Designing a Helical Minibinder Against a DUF2505 Domain-Containing Protein from Propionibacterium

The target is a DUF2505 domain-containing protein from Propionibacterium, or possibly one domain of it. The binder is a 66-residue minibinder with three helices. We start from one design and follow a chain of single mutations, each introduced into the best design available at that point, which we call the reference. A candidate that is predicted to do better becomes the new reference; otherwise the reference stays put. Everything here, structures and outcomes alike, comes from a structural model: the effects are likely, but none has been verified in a laboratory.

Target sequence: MEISAHHEYGAEPAAVHTMLTNPEWLSAVLDRAGAARSDVRVEANTSHIHAEISAPSQVQRFTGATLAIEQTFVWNEVPDGWDGTVEATPAKLPAKLAGTATIRPGGAGTIVEYSGQFNVSVPLLGKKLEQLAEPRVMTIIDLQQEVGNEWLATRPD
Starting design: LSNLSREDRRGAGLLIYLFAEPFPDATDSEIRRFARGLAKFYGADFQDAYNATKAALKYIRELQRQ

The predicted pose of the binder on its target:
């Protein structure tokens, strides 16, 4: 299943990149998304995220109270901004979000574009599970823009 | 499923439940296809995966008769 998002920020690309790689900001996004626990580690150009989200009650006897997700995000500087790659997987399930991102000048400051694939590799059931999960995946992706704009509005230049 | 870690059993159990609930009338061919995929992903014994899936379907069918 293909996914995409178009985010706009009123700050310059370098400020947006600094925010997107800030562990405090990443934790704020995860908290807003309702993570029961999160652990964010940034090394060089790579962000490592561990998040535990609440599982639906009807499946908790199989998953436990939470579902663990591991995400890795890598940024590389280019002439007018950054190119990124992302991979996110739930622990021990045949599902994966993989994609790319760009940070570029545009609009009132910066445009961040996301493009990727969300796949659930389960025979007979995979396509249905992808479609059921898509709205929540997109809600979490777009939550980054909301928290990001709040964050940037409170920072001095 | 007896040879799987606790976490792997939880993941497998979730997928079996998500298969059995919407497809209580799954054919034997469909059950085998699902069980092969499950066994391949977790490194589980196929017969164990197949038996667990059939048991879940039988349980769901019995609940739906009430």
């Amino acid at each position: 299943m293909e996914i995409s998002a178009h985010h706009e920020y009123g700050a310059e690309p370098a400020a947006v990149h600094t925010m997107l790689t800030n562990p405090e900001w990443l934790s704020a996004v995860l908290d807003r998304a309702g993570a029961a626990r999160s652990d964010v580690r940034v090394e060089a150009n790579t962000s490592h995220i561990h998040a535990e989200i609440s599982a639906p009650s009807q499946v908790q006897r199989f998953t436990g109270a939470t579902l663990a997700i591991e995400q890795t995000f890598v940024w590389n500087e280019v002439p007018d901004g950054w190119d990124g790659t992302v991979e996110a997987t739930p622990a021990k399930l045949p599902a994966k979000l993989a994609g790319t991102a760009t940070i570029r000048p545009g609009g009132a400051g910066t445009i961040v574009e996301y493009s990727g694939q969300f796949n659930v590799s389960v025979p007979l059931l995979g396509k249905k599970l992808e479609q059921l999960a898509e709205p929540r995946v997109m809600t979490i992706i777009d939550l980054q823009q909301e928290v990001g704009n709040e964050w940037l509005a409170t920072r001095p230049d | 499923l007896s040879n799987l870690s606790r976490e792997d059993r939880r993941g497998a159990g979730l997928l079996i439940y998500l298969f059995a609930e919407p497809f209580p009338d799954a054919t034997d061919s469909e059950i085998r296809r699902f069980a092969r995929g499950l066994a391949k992903f977790y490194g589980a014994d196929f017969q164990d995966a197949y038996n667990a899936t059939k048991a879940a379907l039988k349980y769901i069918r019995e609940l739906q008769r009430q």

In the model, the binder's first two helices do most of the work. They lie over a largely greasy patch of the target, built from helix residues such as Phe62, Leu125, Leu129 and Leu132 and from loop residues such as Val59, Leu93, Pro94, Val122 and Leu124. Lysines at 92 and 128 add positive charge at its borders.

Helix 1 supplies Leu14, Leu15, Tyr17, Leu18 and Phe19. Leu14 and Tyr17 reach Val59, Leu15 meets Leu93, Pro94 and Val122, Leu18 rests against Leu129, and Phe19 covers Leu124. Just past the helix, Phe23 touches Leu125. Helix 2 adds Phe34 against Val122, Phe41 against Lys92, Leu93 and Pro94, and Tyr42, which both covers Lys92 and hydrogen-bonds to that residue's backbone. Binder residues Glu30 and Arg33 lie against the target's Leu124.

1. Does D8S improve binding, or is it a liability? Prediction: it improves binding, by a clear margin, and the candidate becomes the reference. Position 8 is near the start of helix 1, at the edge of the interface, where the original Asp makes only slight contact with the target's Lys92. Ser is smaller and uncharged, and its contact is just as slight. Giving up a negative charge near a lysine would not normally be expected to help, and the contacts do not explain why it does here.

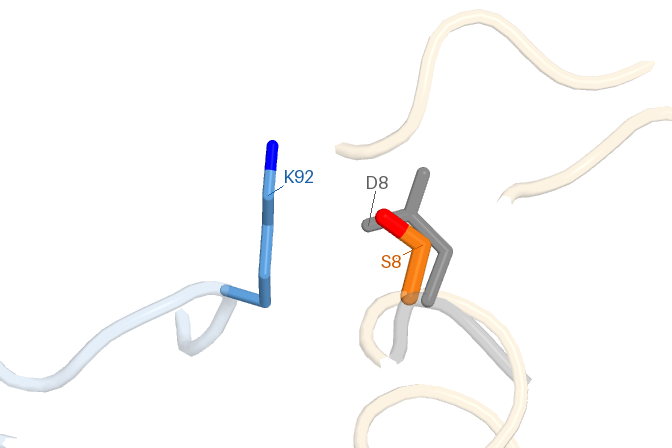
Close-up of D8S near the target's Lys92, with the old side chain in gray, the new one in orange and the target residue in blue. The close-ups each come from a single predicted structure, whose polar contacts are dashed; the description keeps to bonds found in a majority of the models.

2. Would the P22F variant be expected to keep, gain or lose binding to the target? Prediction: it is likely to gain binding, and by a large margin, so it becomes the reference. Pro22 sits at the far end of helix 1 and has no lasting contact with the target. Phe22 reaches Lys128 and Leu132, extending the interface over ground the binder had left uncovered. Nearby, Leu15 and Leu18 now touch Leu125, and Phe23 touches Leu124. A plausible reason is that a large aromatic side chain buries greasy surface that the smaller proline could not reach.

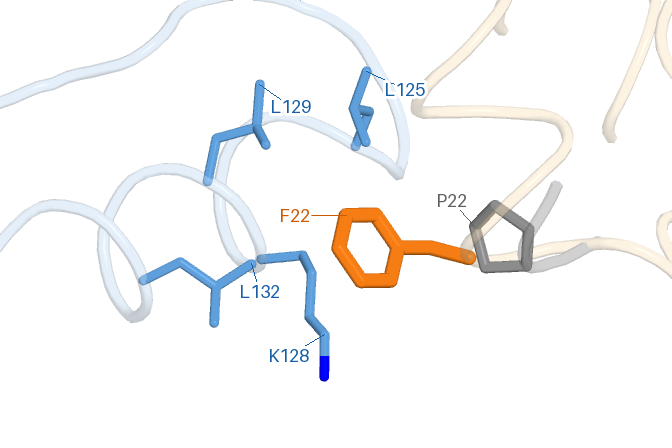
Close-up of P22F with the target's Leu125, Lys128, Leu129 and Leu132.

3. Is the Y42E variant a poorer binder of the target than the reference? Prediction: yes, a much poorer binder, and the reference is unchanged. Tyr42, on helix 2, covers Lys92 and hydrogen-bonds to its backbone. Glu42 does neither, even though its negative charge might seem a natural partner for a lysine. Phe41 next door also loses its contact with Lys92, while Leu14 and Leu18 shift their contacts around Val59, Phe62 and Thr63. The likely reason is that Glu has no aromatic ring to replace the contact surface Tyr provided.

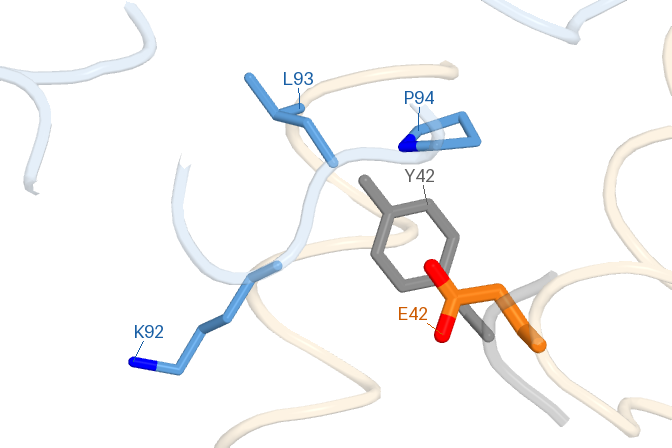
Close-up of Y42E with the target's Lys92, Leu93 and Pro94.

4. What is the expected binding outcome of G37S relative to the reference? Prediction: likely comparable, so the mutation is not carried forward. Gly37 lies on helix 2, facing Pro123 with almost nothing to offer it. Ser37 makes a fuller contact with that proline, but Phe34, one turn earlier on the same helix, gives up its contact with Leu125. A small gain set against a small loss would fit the flat result, though the contacts alone cannot prove that they cancel.

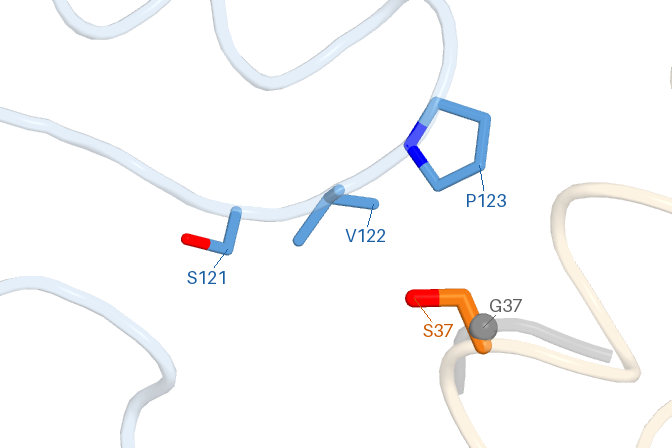
Close-up of G37S with the target's Ser121, Val122 and Pro123.

5. Weaker or stronger: the binder with E30F? Prediction: weaker, by a wide margin, and the reference stands. Glu30 is on helix 2, where it lies against Leu124. Phe30 touches the same leucine, so on paper the swap looks like a greasy match for a greasy residue. The only listed loss is Phe19's contact with Leu125, which seems too little to account for such a large drop. One cautious inference is that the bulkier ring fits poorly in a place already occupied by other side chains.

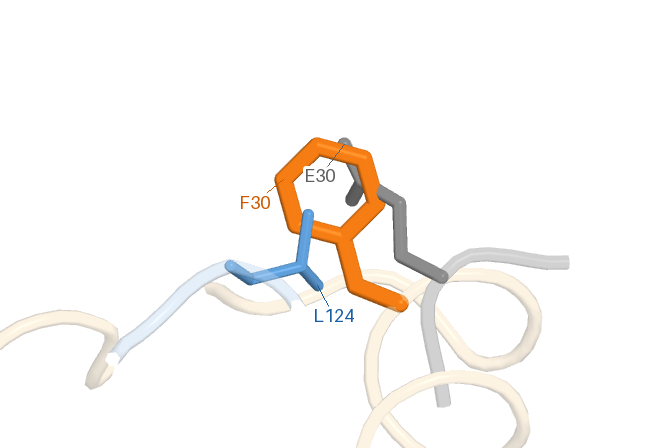
Close-up of E30F with the target's Leu124.

6. Does F41Y improve binding, or is it a liability? Prediction: neither; it's neutral, and Phe41 stays in the reference. This helix 2 residue spans Lys92, Leu93 and Pro94. Tyr41 keeps all three contacts and adds a hydrogen bond to the backbone of Leu93. The extra bond brings no predicted benefit, perhaps because the new hydroxyl must give up contact with water to make it. The aromatic ring, which both residues share, appears to be the part that matters.

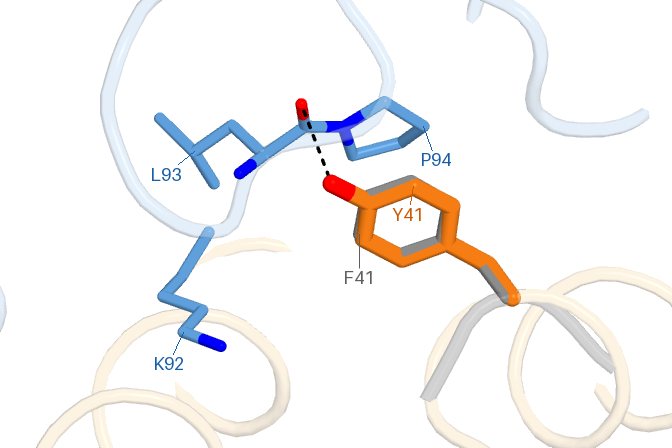
Close-up of F41Y with the target's Lys92, Leu93 and Pro94.

7. Would the F34V variant be expected to keep, gain or lose binding to the target? Prediction: it is likely to keep it, with no real change, so the reference is retained. Phe34, on helix 2, touches Val122 and Leu125. The smaller Val34 lets go of both and meets Pro123 instead. Elsewhere, Leu15 picks up Val122 and Arg10 picks up Phe62. The interface seems able to absorb the loss of an aromatic ring here, probably because neighboring side chains cover part of the same greasy surface.

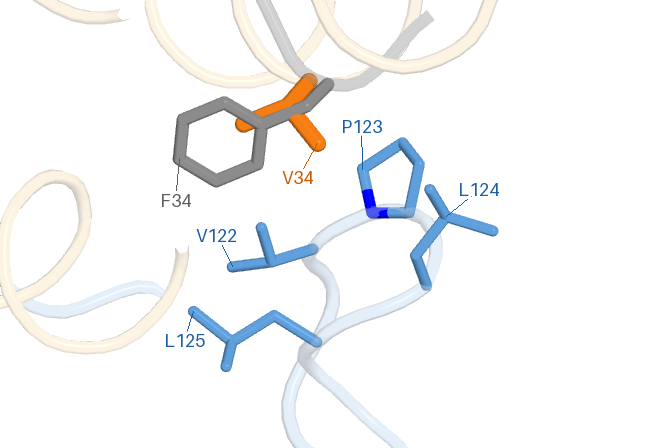
Close-up of F34V with the target's Val122, Pro123, Leu124 and Leu125.

8. Is the Y42M variant a poorer binder of the target than the reference? Prediction: yes, far poorer, and Tyr42 remains. Met is greasy and fairly long, so this candidate asks whether bulk without an aromatic ring or hydroxyl is enough at position 42. Met42 has only a glancing contact with Lys92, and the hydrogen bond to the lysine's backbone is gone. Phe41 also drops Lys92, Leu93 and Pro94 and meets Ser121 instead. Losing the polar hydroxyl removes the bond, and the disturbance next door probably adds to the cost.

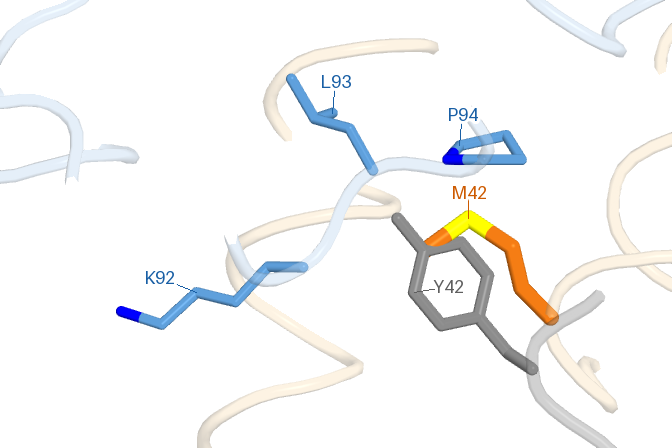
Close-up of Y42M with the target's Lys92, Leu93 and Pro94.

9. What is the expected binding outcome of E7A relative to the reference? Prediction: likely comparable, so the reference does not change. Glu7, near the start of helix 1, lies against Lys92, and opposite charges would suggest a useful attraction. Ala7 has no charge and little reach, leaving only a trace of that contact. That the prediction hardly moves suggests the pairing contributes little, as might be expected of a charge pair exposed to water at the rim.

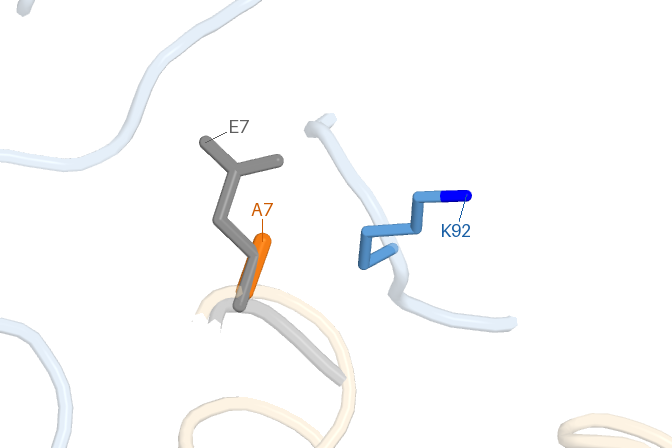
Close-up of E7A with the target's Lys92.

10. Weaker or stronger: the binder with G13M? Prediction: neither, and Gly13 is kept. This helix 1 position lies close to Phe62 but scarcely meets it. Met13 is far larger and greasier, yet its own contact with Phe62 is no better. The listed gains belong to its neighbors: Arg10 touches Phe62 and Leu14 touches Thr63. Added bulk seems to help only when it lands on the target, and here it apparently does not.

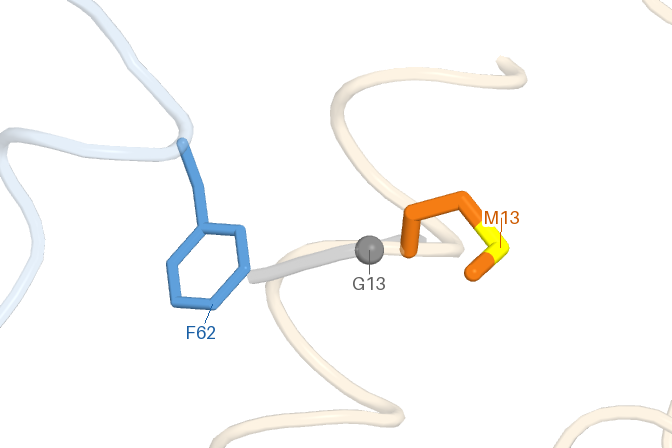
Close-up of G13M with the target's Phe62.

11. Does A49V improve binding, or is it a liability? Prediction: neither; it's neutral, and the reference carries on as before. Position 49 is on helix 3, away from the interface, and neither Ala nor Val has a lasting contact with the target. The two side chains are both small and greasy, so a modest change in size at a site that does not meet the target would be expected to have little effect on binding.

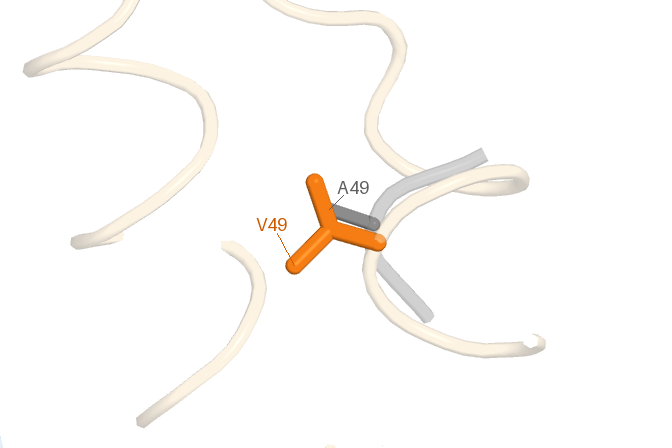
Close-up of A49V, where no target residue is close enough to be drawn.

12. Would the Y42W variant be expected to keep, gain or lose binding to the target? Prediction: it is likely to lose binding, and heavily, so Tyr42 stays. Trp keeps an aromatic ring at this helix 2 position and makes it bigger. Even so, Trp42 moves its contact from Lys92 to Pro94, and the hydrogen bond to the backbone of Lys92 disappears. Leu15 also loses Leu93. Aromatic character alone is evidently not enough in the model; the site seems to need tyrosine's particular size together with its hydroxyl.

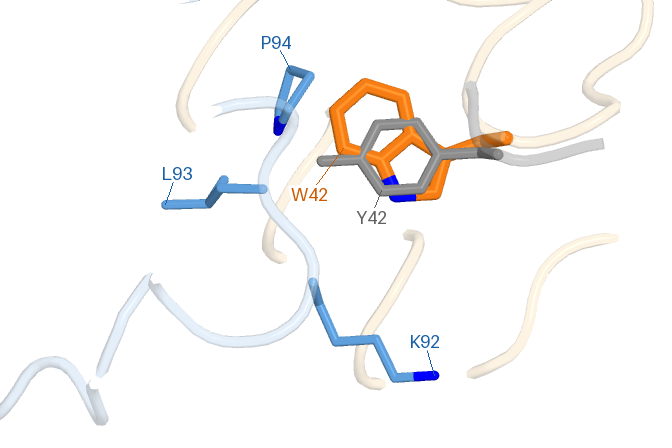
Close-up of Y42W with the target's Lys92, Leu93 and Pro94.

13. Is the L15F variant a poorer binder of the target than the reference? Prediction: yes, a plainly poorer binder, and the mutation is dropped. Leu15, in the middle of helix 1, touches Leu93, Pro94 and Leu125. Phe15 keeps all three and adds Val122 and Leu129, so a simple tally of contacts would point the other way. The likely explanation is crowding: a larger ring in a spot that leucine already fills may touch more while fitting worse.

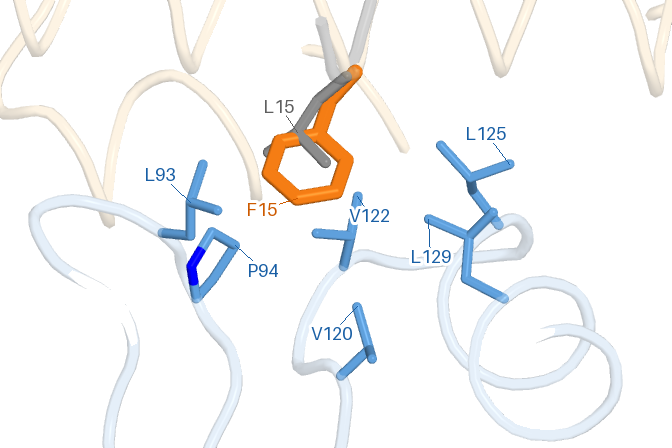
Close-up of L15F with the target's Leu93, Pro94, Val120, Val122, Leu125 and Leu129.

14. What is the expected binding outcome of S8N relative to the reference? Prediction: likely comparable, so Ser8 is retained. This returns to the edge of helix 1 near Lys92. Asn is close in size to the Asp of the starting design but, like Ser, carries no charge. Its contact with Lys92 is as slight as before. Since both uncharged residues perform alike, the absence of the negative charge may matter more here than the exact side chain, though the contacts do not show why.

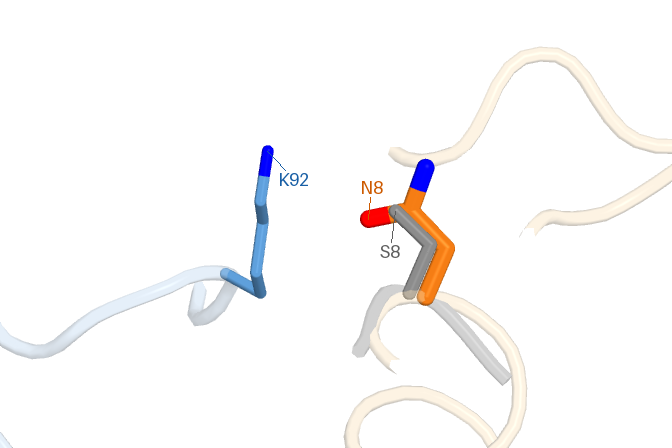
Close-up of S8N with the target's Lys92.

15. Weaker or stronger: the binder with Y17E? Prediction: neither, and the reference is untouched. Tyr17, on helix 1, lies against Arg61 and Phe62. Glu17 keeps Phe62 but no longer has a listed contact with Arg61, despite the opposite charges. Around it, Leu18 and Glu21 now reach Phe62, while Leu14 trades Val59 for Thr63. The neighbors' added contacts may make up for the lost aromatic ring, which would mean this tyrosine is far less critical than Tyr42.

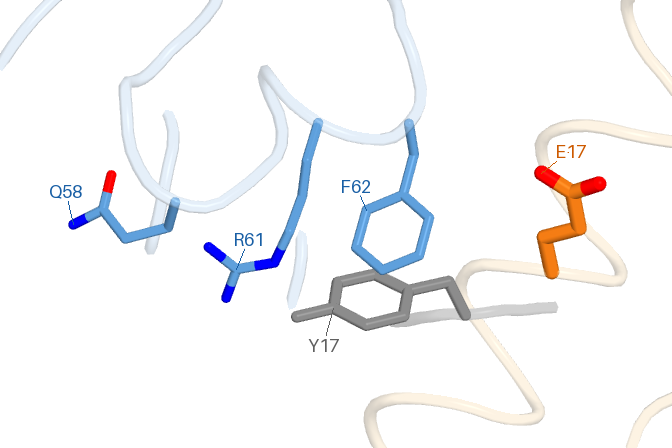
Close-up of Y17E with the target's Gln58, Arg61 and Phe62.

16. Does E7D improve binding, or is it a liability? Prediction: neither; it's neutral, and Glu7 stays where it is. Asp has the same negative charge as Glu on a shorter side chain, and its contact with Lys92 shrinks to almost nothing. Arg10 gains Phe62. Together with the Ala variant, this suggests that neither the reach nor the charge of residue 7 counts for much in the predicted binding.

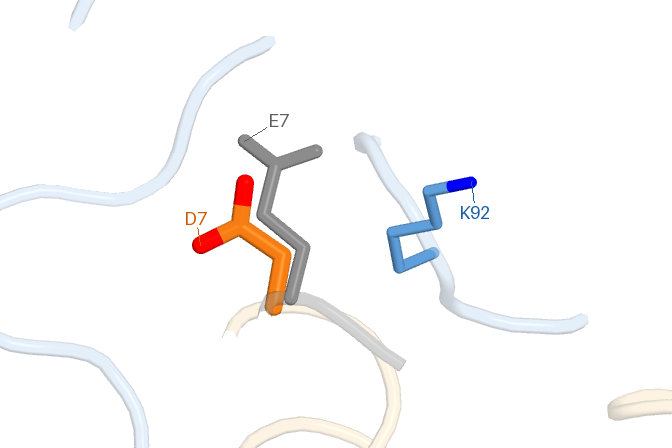
Close-up of E7D with the target's Lys92.

17. Would the L18K variant be expected to keep, gain or lose binding to the target? Prediction: it is likely to keep it at about the same level, so Leu18 remains. On helix 1, Leu18 covers Leu125 and Leu129, and Lys18 still touches both. Lysine's long carbon chain can lie against greasy residues while its charged end stays in water, which probably explains the tolerance. New contacts from Arg10, Phe22 and Phe23 bring no predicted gain.

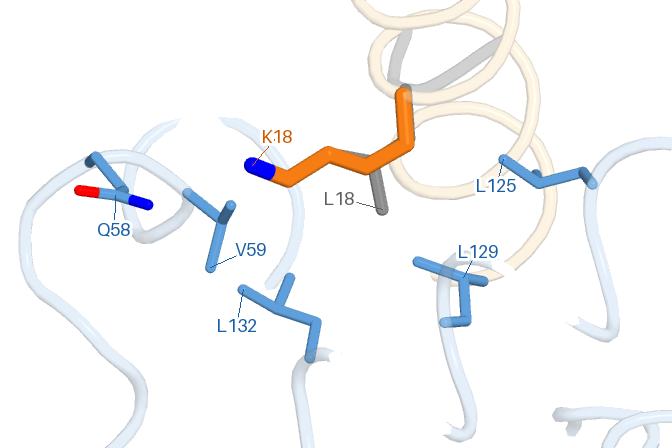
Close-up of L18K with the target's Gln58, Val59, Leu125, Leu129 and Leu132.

The best design overall is therefore the starting one with D8S + P22F, predicted to bind far more strongly than the start, with a confidently modelled interface.

Final design: LSNLSRESRRGAGLLIYLFAEFFPDATDSEIRRFARGLAKFYGADFQDAYNATKAALKYIRELQRQ

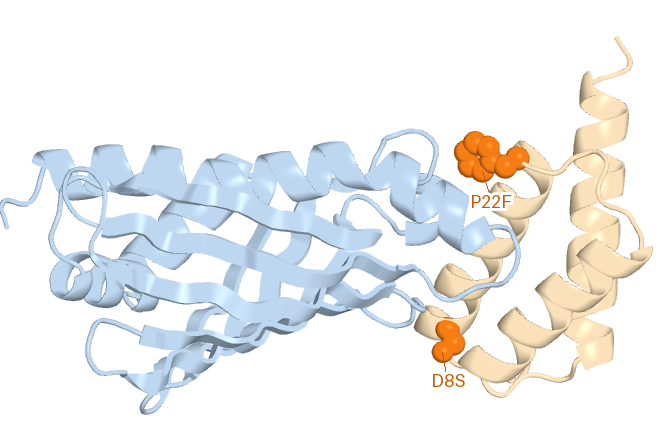
The whole final complex, with the target in pale blue, the binder in pale orange and the side chains that differ from the start as orange spheres.

What does this target want from a binder? The predictions favor a greasy helix 1 laid across Phe62, Leu93, Pro94, Leu125 and Leu129, with a large aromatic at position 22 to reach Lys128 and Leu132. Only Pro and Phe were compared there, so other large residues remain open.

Position 42 is the most demanding. It wants Tyr, which covers Lys92 and hydrogen-bonds to its backbone; an acid, a flexible greasy chain and a larger aromatic are all predicted to cost a great deal. Position 15 favors Leu over the bulkier Phe, and position 30 favors Glu over Phe, though the contacts explain the second poorly. At position 8, an uncharged Ser is predicted to beat Asp, and Asn does as well as Ser, for reasons that remain unclear.

Other sites are forgiving. Position 41 accepts Phe or Tyr, position 34 Phe or Val, position 18 Leu or Lys, and position 17 Tyr or Glu, while position 7 is indifferent to losing its charge. Phe19 and Phe23 also sit in the interface, but no replacement was tried at either, so their importance is untested.

The main thing to avoid is adding bulk where the interface is already filled. The predictions favor growing into uncovered surface, as at position 22, and they warn that a longer list of contacts, as at position 15, does not guarantee a better binder.